Scientist: What surface of glutamate 5-kinase does this nanobody cover?

Colleague: It covers a stretch of strands, the neighbouring loops and the N-terminal helix, where exposed hydrophobic side chains lie among polar and charged ones. All structures here come from a model, and the effects on binding are computed from them rather than measured.

Scientist: I number each chain sequentially, without an antibody scheme.

The target is: MKQEITQEIKQAFDGDLKDVVKDFTGRRVILSDDDWAVNDTQVLSTINYSGRGVFTGFHAYEIDNKTIMQQDTKLICLQSELTDTPQMNDSINQMKVMNISQDPAGICYFIQLRGTNGD

The starting nanobody is: QVQLQESGGGLVQPGGSLRLSCAASGFTLDNPFVYWVRQAPEKGLEWVSTIIPLLGIIYYKDSVKGRFTVSRDNAKNTLYLQMNSLKPEDAAQYYCATFIWRGGGAIEYRGQGTQVTVSS

Here is the predicted structure of the unmutated complex.
Amino acid sequence: MKQEITQEIKQAFDGDLKDVVKDFTGRRVILSDDDWAVNDTQVLSTINYSGRGVFTGFHAYEIDNKTIMQQDTKLICLQSELTDTPQMNDSINQMKVMNISQDPAGICYFIQLRGTNGD
Amino acid sequence: QVQLQESGGGLVQPGGSLRLSCAASGFTLDNPFVYWVRQAPEKGLEWVSTIIPLLGIIYYKDSVKGRFTVSRDNAKNTLYLQMNSLKPEDAAQYYCATFIWRGGGAIEYRGQGTQVTVSS
């Protein structure tokens, strides 16, 4: 009955939550294995995917300014609406995926995102 | 210090009701999700219900849907599990839990649990 729960959340995303739910795109770049020179890595392929979710901040008690920064974004999204599974180091809306967690029922992902500006 | 404390368990007859409480300290119950799990003797942990407070979404395991209700009192920083029409199969140690992001990962915090016994 995960499908029934998923349908309830989709209906909330389409209705009561539509003003806070955002579409997003994820991107994964697959690089060459032959980068012995450490400077001319070539892109072999790109995987693109899409989903919907809510972007929010981390609470002060979660921020340690080492692994979770104040500017980091928390994304909550439905697993069933994703067209591919998010992975570490993917780019979602030009932010790097720093960590991925999920609820015990496997309905949503909770994703830590970090902007790539000023790396 | 992050802590969760469950209470409200006890012995009930089939068809009876109990209300479990999960009091949180050291954090607010508006994390990405807070959930109830249970463990019966000689069984693994079984997921019961999840609340995603930011989204206002609550979902339940099929076998408890319609009988169990999760609610939250923000002023008391407490989550509740109202259990109605209890069955012998609901007898278990009940835990509330959450994940808090620490050190680049989510760390689970779970209380000590409260025992629910259903007997004729």

What does I58V do in the binder's CDR2?

Colleague: It is predicted to be neutral. Neither isoleucine nor the smaller valine makes lasting contact with the target, so there is little at the interface to lose. The starting design remains the current lead.

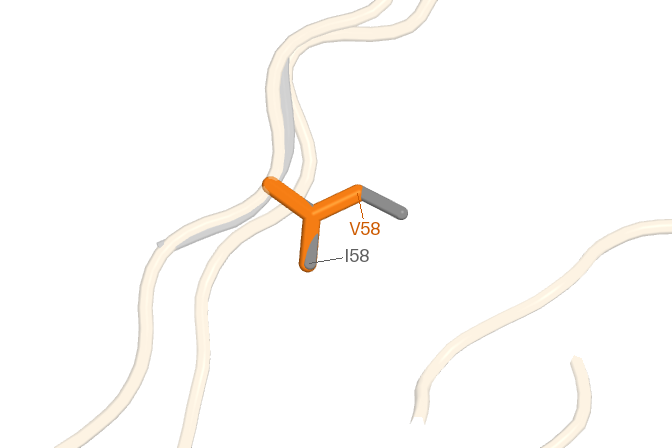
I58V, with the old side chain gray and the new one orange; target residues, blue in close-ups, are too distant to appear here. Dashes in these pictures mark polar contacts in a single prediction; some don't hold up in repeat predictions, and the text doesn't count them.

Scientist: And T50N, also in CDR2?

Colleague: This mutant is predicted to bind worse and is dropped. Threonine only grazes target P104, and asparagine finds no steady partner. So small a contact change hardly explains the result.

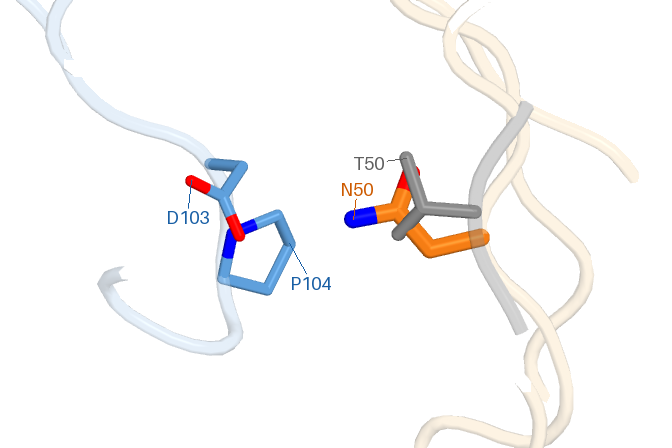
T50N beside target D103 and P104.

Scientist: What about Y35K in CDR1 together with L54V in CDR2?

Colleague: The pair is predicted to leave binding about the same, and neither replacement is kept. Lysine rests against target P104 as tyrosine does, plausibly using its hydrocarbon stem. The shorter valine still reaches target I76 but loses target T56.

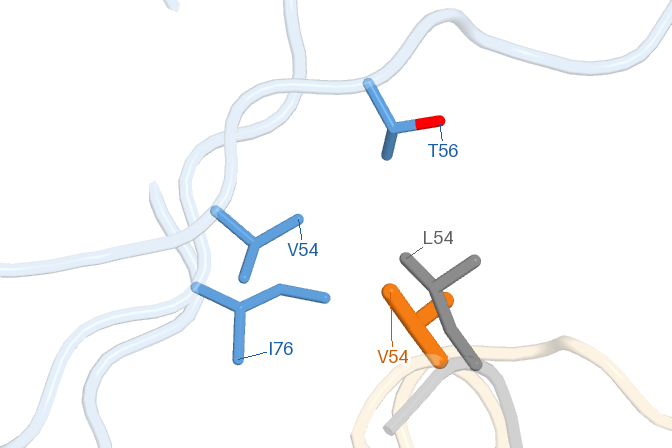
L54V with target V54, T56 and I76.

Scientist: How does Y59K in CDR2 fare?

Colleague: It is predicted to weaken binding. Tyrosine lies against target I5, I9 and I107 and hydrogen-bonds to target D103. The lysine mutant cannot be placed reliably, so its contacts are unknown, but a flexible, charged chain may be a poor substitute for a ring among isoleucines. Tyrosine stays.

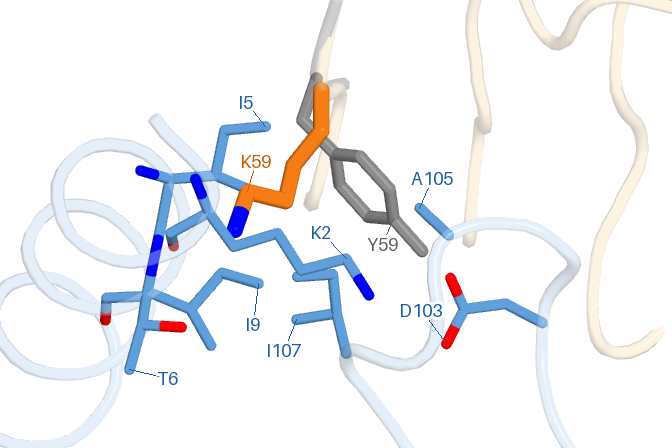
Y59K laid onto the earlier design's pose, near target I5, I9, D103 and I107.

Scientist: What happens with N31D in CDR1?

Colleague: The predicted effect is neutral. Asparagine hydrogen-bonds to target Y61, whereas aspartate touches and hydrogen-bonds to target H59 and forms a salt bridge with target K74. It also sits near the negative charge of target E62, so gains and penalties may cancel. The current lead is unchanged.

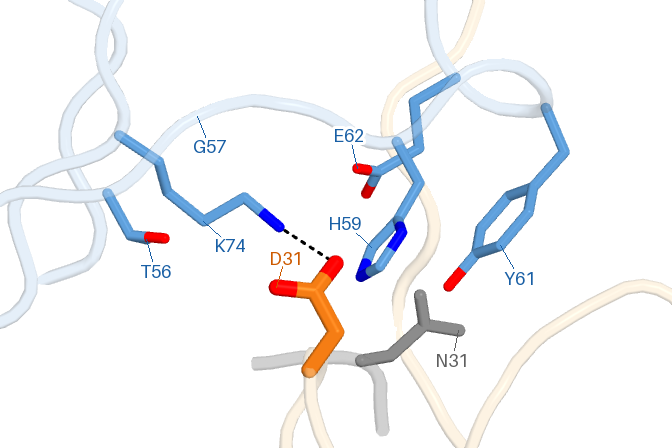
N31D among target H59, Y61, E62 and K74.

Scientist: And Y35L combined with R102I in CDR3?

Colleague: Together they are predicted to destabilize the complex, so both are set aside. In the current lead, the tyrosine contacts target P104 and the arginine hydrogen-bonds to the backbone of target Y61. Neither new side chain can form hydrogen bonds, but the mutant's position is uncertain and the two effects cannot be separated.

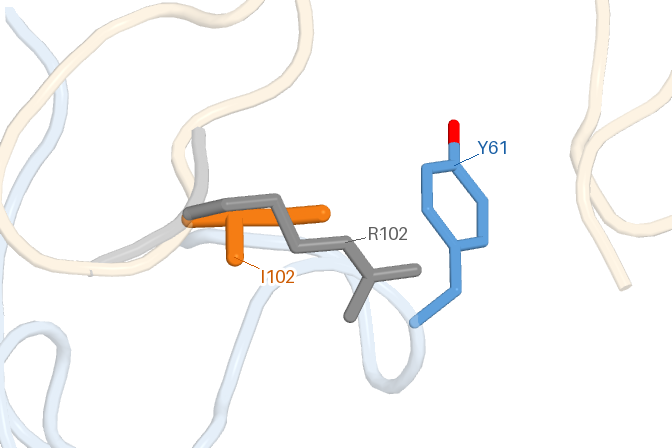
R102I beside target Y61.

Scientist: What does P32W do in CDR1?

Colleague: By the model, this mutant is about as likely to bind as the current lead. Proline sits against target K74 and F110, while the much bulkier tryptophan meets target E62 instead. Binder I100 and R102 also lose their contacts with target Y61. The new contact may offset those losses, but the replacement is not kept.

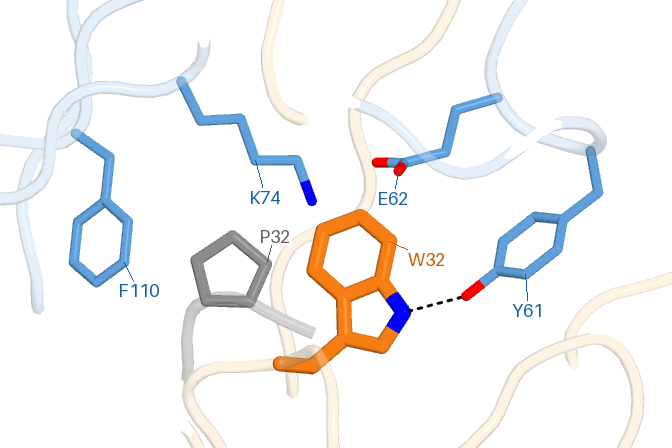
P32W with target Y61, E62, K74 and F110.

Scientist: What about L54I in CDR2 with W101F in CDR3?

Colleague: The pair is predicted to strengthen binding, and this mutant becomes the current lead. Isoleucine keeps target T56 and gives up target I76. Phenylalanine retains tryptophan's contacts with target F58, I68, N99, S101 and F110, losing only Q112. The smaller ring may fit this partly hydrophobic site more comfortably, though this mutant alone cannot show which replacement helps.

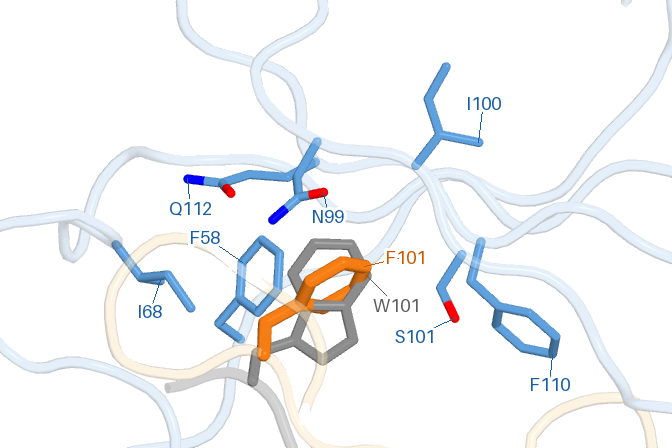
W101F among target F58, I68, N99, S101, F110 and Q112.

Scientist: On that background, how do Y35L and Y59M do together?

Colleague: They are predicted to be strongly deleterious, and neither is carried forward. Binder Y35 normally meets target P104, while binder Y59 spans target I5, I9 and I107 and bonds to target D103. The model gives no dependable arrangement for the mutant. Losing both rings and their hydroxyls may remove support around the target loop carrying D103 and P104.

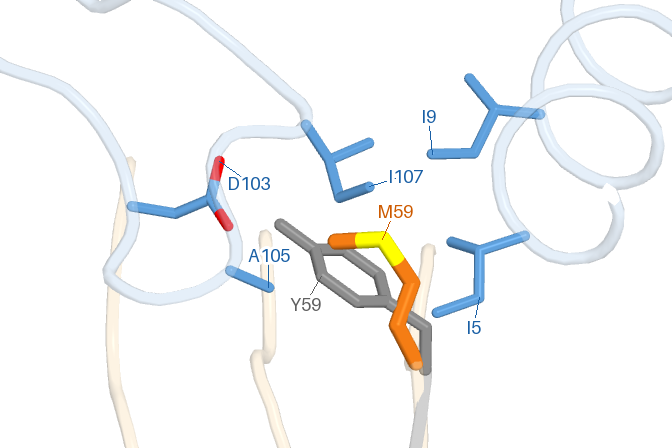
Y59M laid onto the earlier design's pose, with target I5, I9, D103, A105 and I107.

Scientist: And Y59W alone?

Colleague: It is predicted to bind worse, so tyrosine remains. Tryptophan still covers target I5 and I9, but loses target I107 and the hydrogen bond to target D103. Binder K65 also loses its salt bridge to target E8, although some contacts appear elsewhere. I infer that the site favors tyrosine's particular shape and hydroxyl over aromatic bulk.

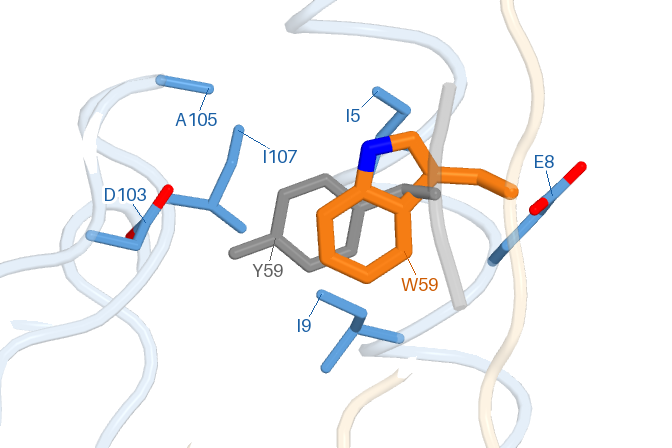
Y59W near target I5, E8, I9, D103 and I107.

Scientist: What is the effect of I57M in CDR2?

Colleague: Predicted binding is essentially unchanged. Isoleucine touches target I9 and L17, while methionine lies along the target helix at E8 and I9. Neighbouring binder residues gain hydrophobic contacts as CDR3 loses contacts with target N99 and S101. It looks like an even trade, and the current lead keeps isoleucine.

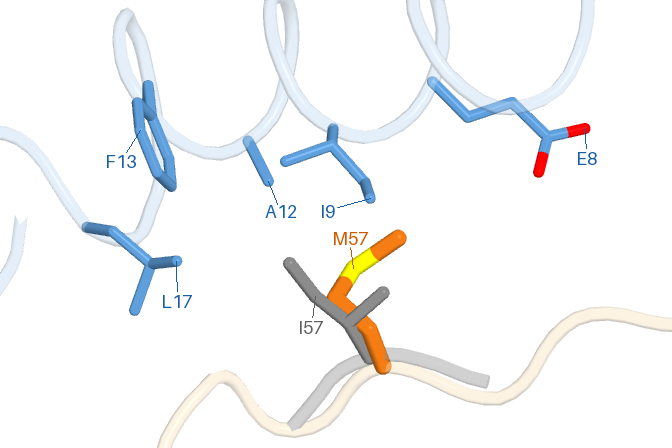
I57M with target E8, I9, A12, F13 and L17.

Scientist: How about F27V in CDR1 plus G105P in CDR3?

Colleague: That mutant is less likely to bind, by the model, and is dropped. Valine still meets target Y61, and proline, like glycine, only brushes target N99. Elsewhere, binder I52 loses target F110 and binder Y59 loses target I9, while binder L55 gains target F13. A smaller side chain or a stiffer loop could shift the fit, but neither is tested alone.

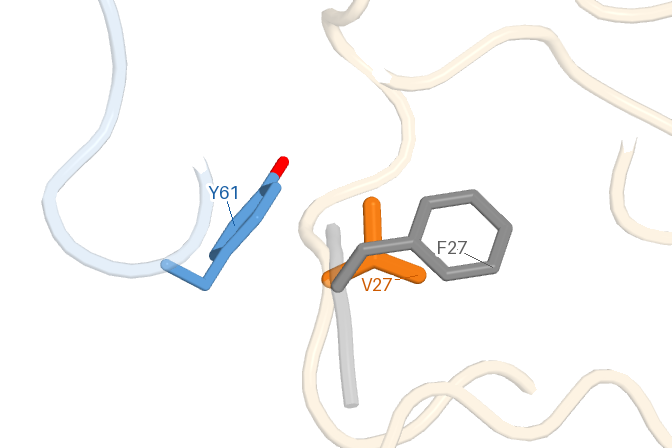
F27V beside target Y61.

Scientist: What does F101Y do in CDR3?

Colleague: It is predicted to destabilize the complex. Tyrosine keeps target F58, I68 and N99, reaches target E62 and K74, and hydrogen-bonds to the backbone of target F110. However, it no longer nestles against target S101 and F110. The new bond may not repay that loss and the cost of burying a hydroxyl, and phenylalanine stays.

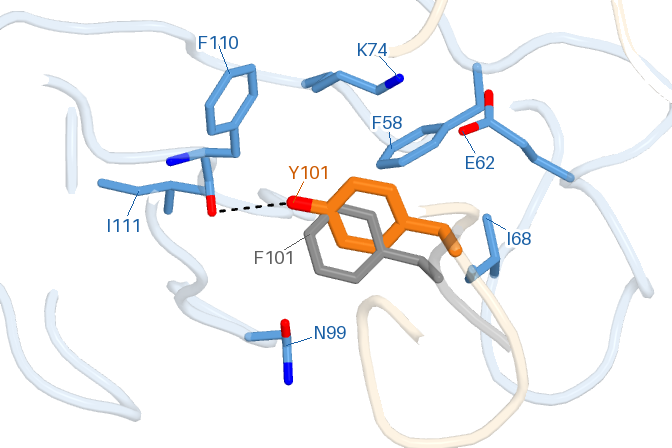
F101Y among target F58, E62, I68, K74, N99 and F110.

Scientist: And Y35F in CDR1?

Colleague: This replacement is predicted to be deleterious and is not kept. Both rings contact target P104, and binder L55 and I57 even gain contacts, so the contacts offer no clear explanation. A polar tip may matter here, since lysine is tolerated in a paired mutant, whereas both pairs containing leucine fare poorly.

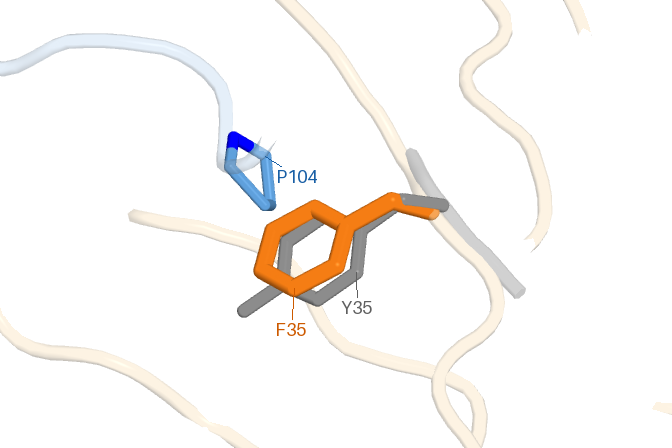
Y35F beside target P104.

Scientist: What happens with F99K in CDR3?

Colleague: It is predicted to be beneficial and joins the current lead. Both side chains only skim target S101 and Q102, while binder F101 exchanges target I68 for target I100. Lysine may suit these polar neighbours better than a hydrophobic ring does, though such faint contacts leave the cause uncertain.

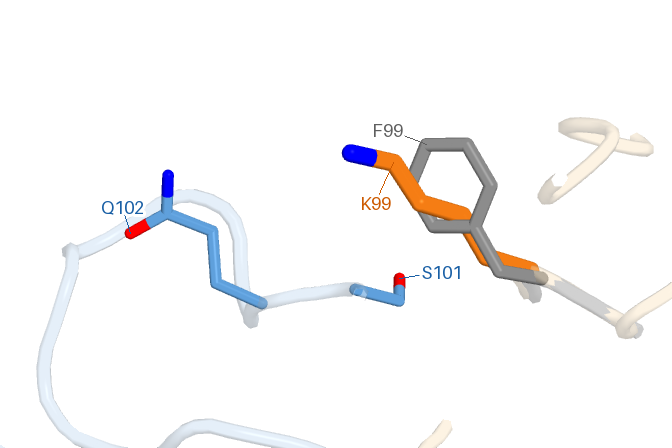
F99K with target S101 and Q102.

Scientist: With that lysine in place, what about F101W?

Colleague: Restoring tryptophan is predicted to weaken binding. It adds target I68 and Q112 but loses target I111, and binder N31 loses the hydrogen bonds it makes in the current lead to target E62 and K74. The larger ring may disturb neighbouring contacts. Phenylalanine is retained, and this single reversal supports its value, at least on this background.

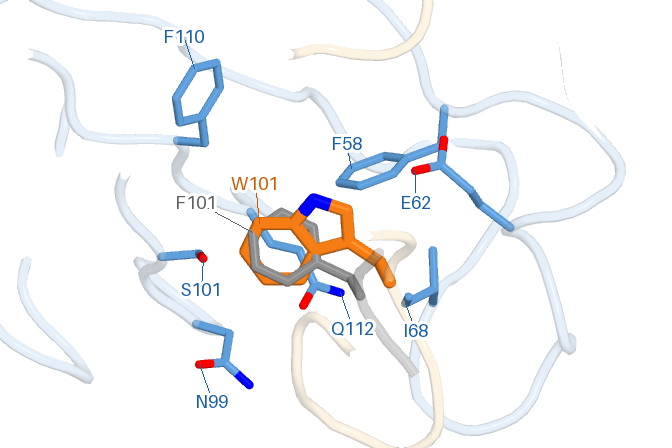
F101W among target F58, E62, I68, N99, S101, F110 and Q112.

Scientist: How does F33Y in CDR1 fare?

Colleague: It is predicted to stabilize the complex, and the mutant becomes the current lead. The ring stays against target Q102, D103 and F110, leaves target P104, and gains a hydrogen bond to target S101. Binder T50 also bonds to target D103, although binder N31 loses its bond to target K74 and binder I57 loses target L17. The hydroxyl probably helps because it finds a partner while most of the ring's packing survives.

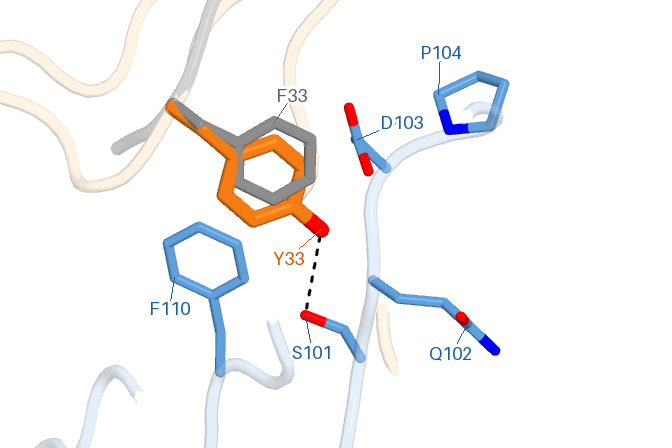
F33Y with target S101, Q102, D103, P104 and F110.

Scientist: And A106H in CDR3?

Colleague: This mutant is predicted to bind far worse, so alanine stays. Alanine makes only glancing contact with target N99 and S101. Histidine presses against that serine and hydrogen-bonds to it, but binder Y33 loses its own bond there and its contact with target Q102. The bond from binder T50 to target D103 also disappears. Histidine seems to compete for an occupied partner and disrupt the surrounding network.

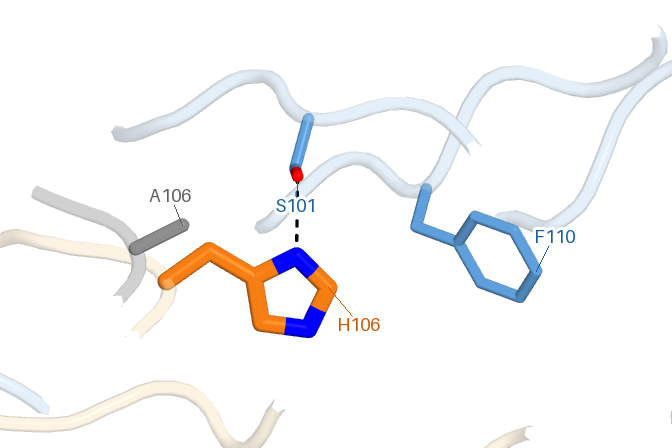
A106H beside target S101 and F110.

Scientist: Which design is best overall?

Colleague: The one carrying F33Y, L54I, F99K and W101F. It is predicted to bind far better than the starting nanobody, and its interface is modelled with confidence.

Its sequence is: QVQLQESGGGLVQPGGSLRLSCAASGFTLDNPYVYWVRQAPEKGLEWVSTIIPILGIIYYKDSVKGRFTVSRDNAKNTLYLQMNSLKPEDAAQYYCATKIFRGGGAIEYRGQGTQVTVSS

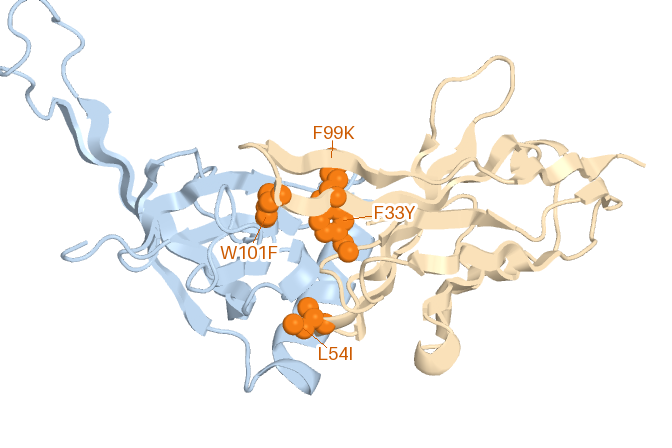
The final complex, with the target pale blue, the binder pale orange and side chains that differ from the start as orange spheres.

Scientist: So what does this target want from a binder?

Colleague: The predictions favor aromatic side chains matched closely to their sites. At binder position 101, phenylalanine suits the patch around target F58 and F110 better than tryptophan or tyrosine. At binder 59, tyrosine covers target I5, I9 and I107 while bonding to target D103. At binder 33, tyrosine combines contact with target F110 and a bond to target S101.

Around these, the predictions favor keeping binder Y35 against target P104, binder T50 beside target D103 and a small residue at binder 106. Lysine is preferred to phenylalanine at binder 99, and in the final model it bonds to the backbone of target Q102. Aliphatic residues at binder 54, 57 and 58 appear to tolerate conservative changes.

The predictions argue against replacing binder Y59, putting a purely hydrophobic residue at binder 35, combining F27V with G105P, or crowding target S101. A new hydrogen bond appears most useful when it leaves the surrounding packing and bonds largely intact.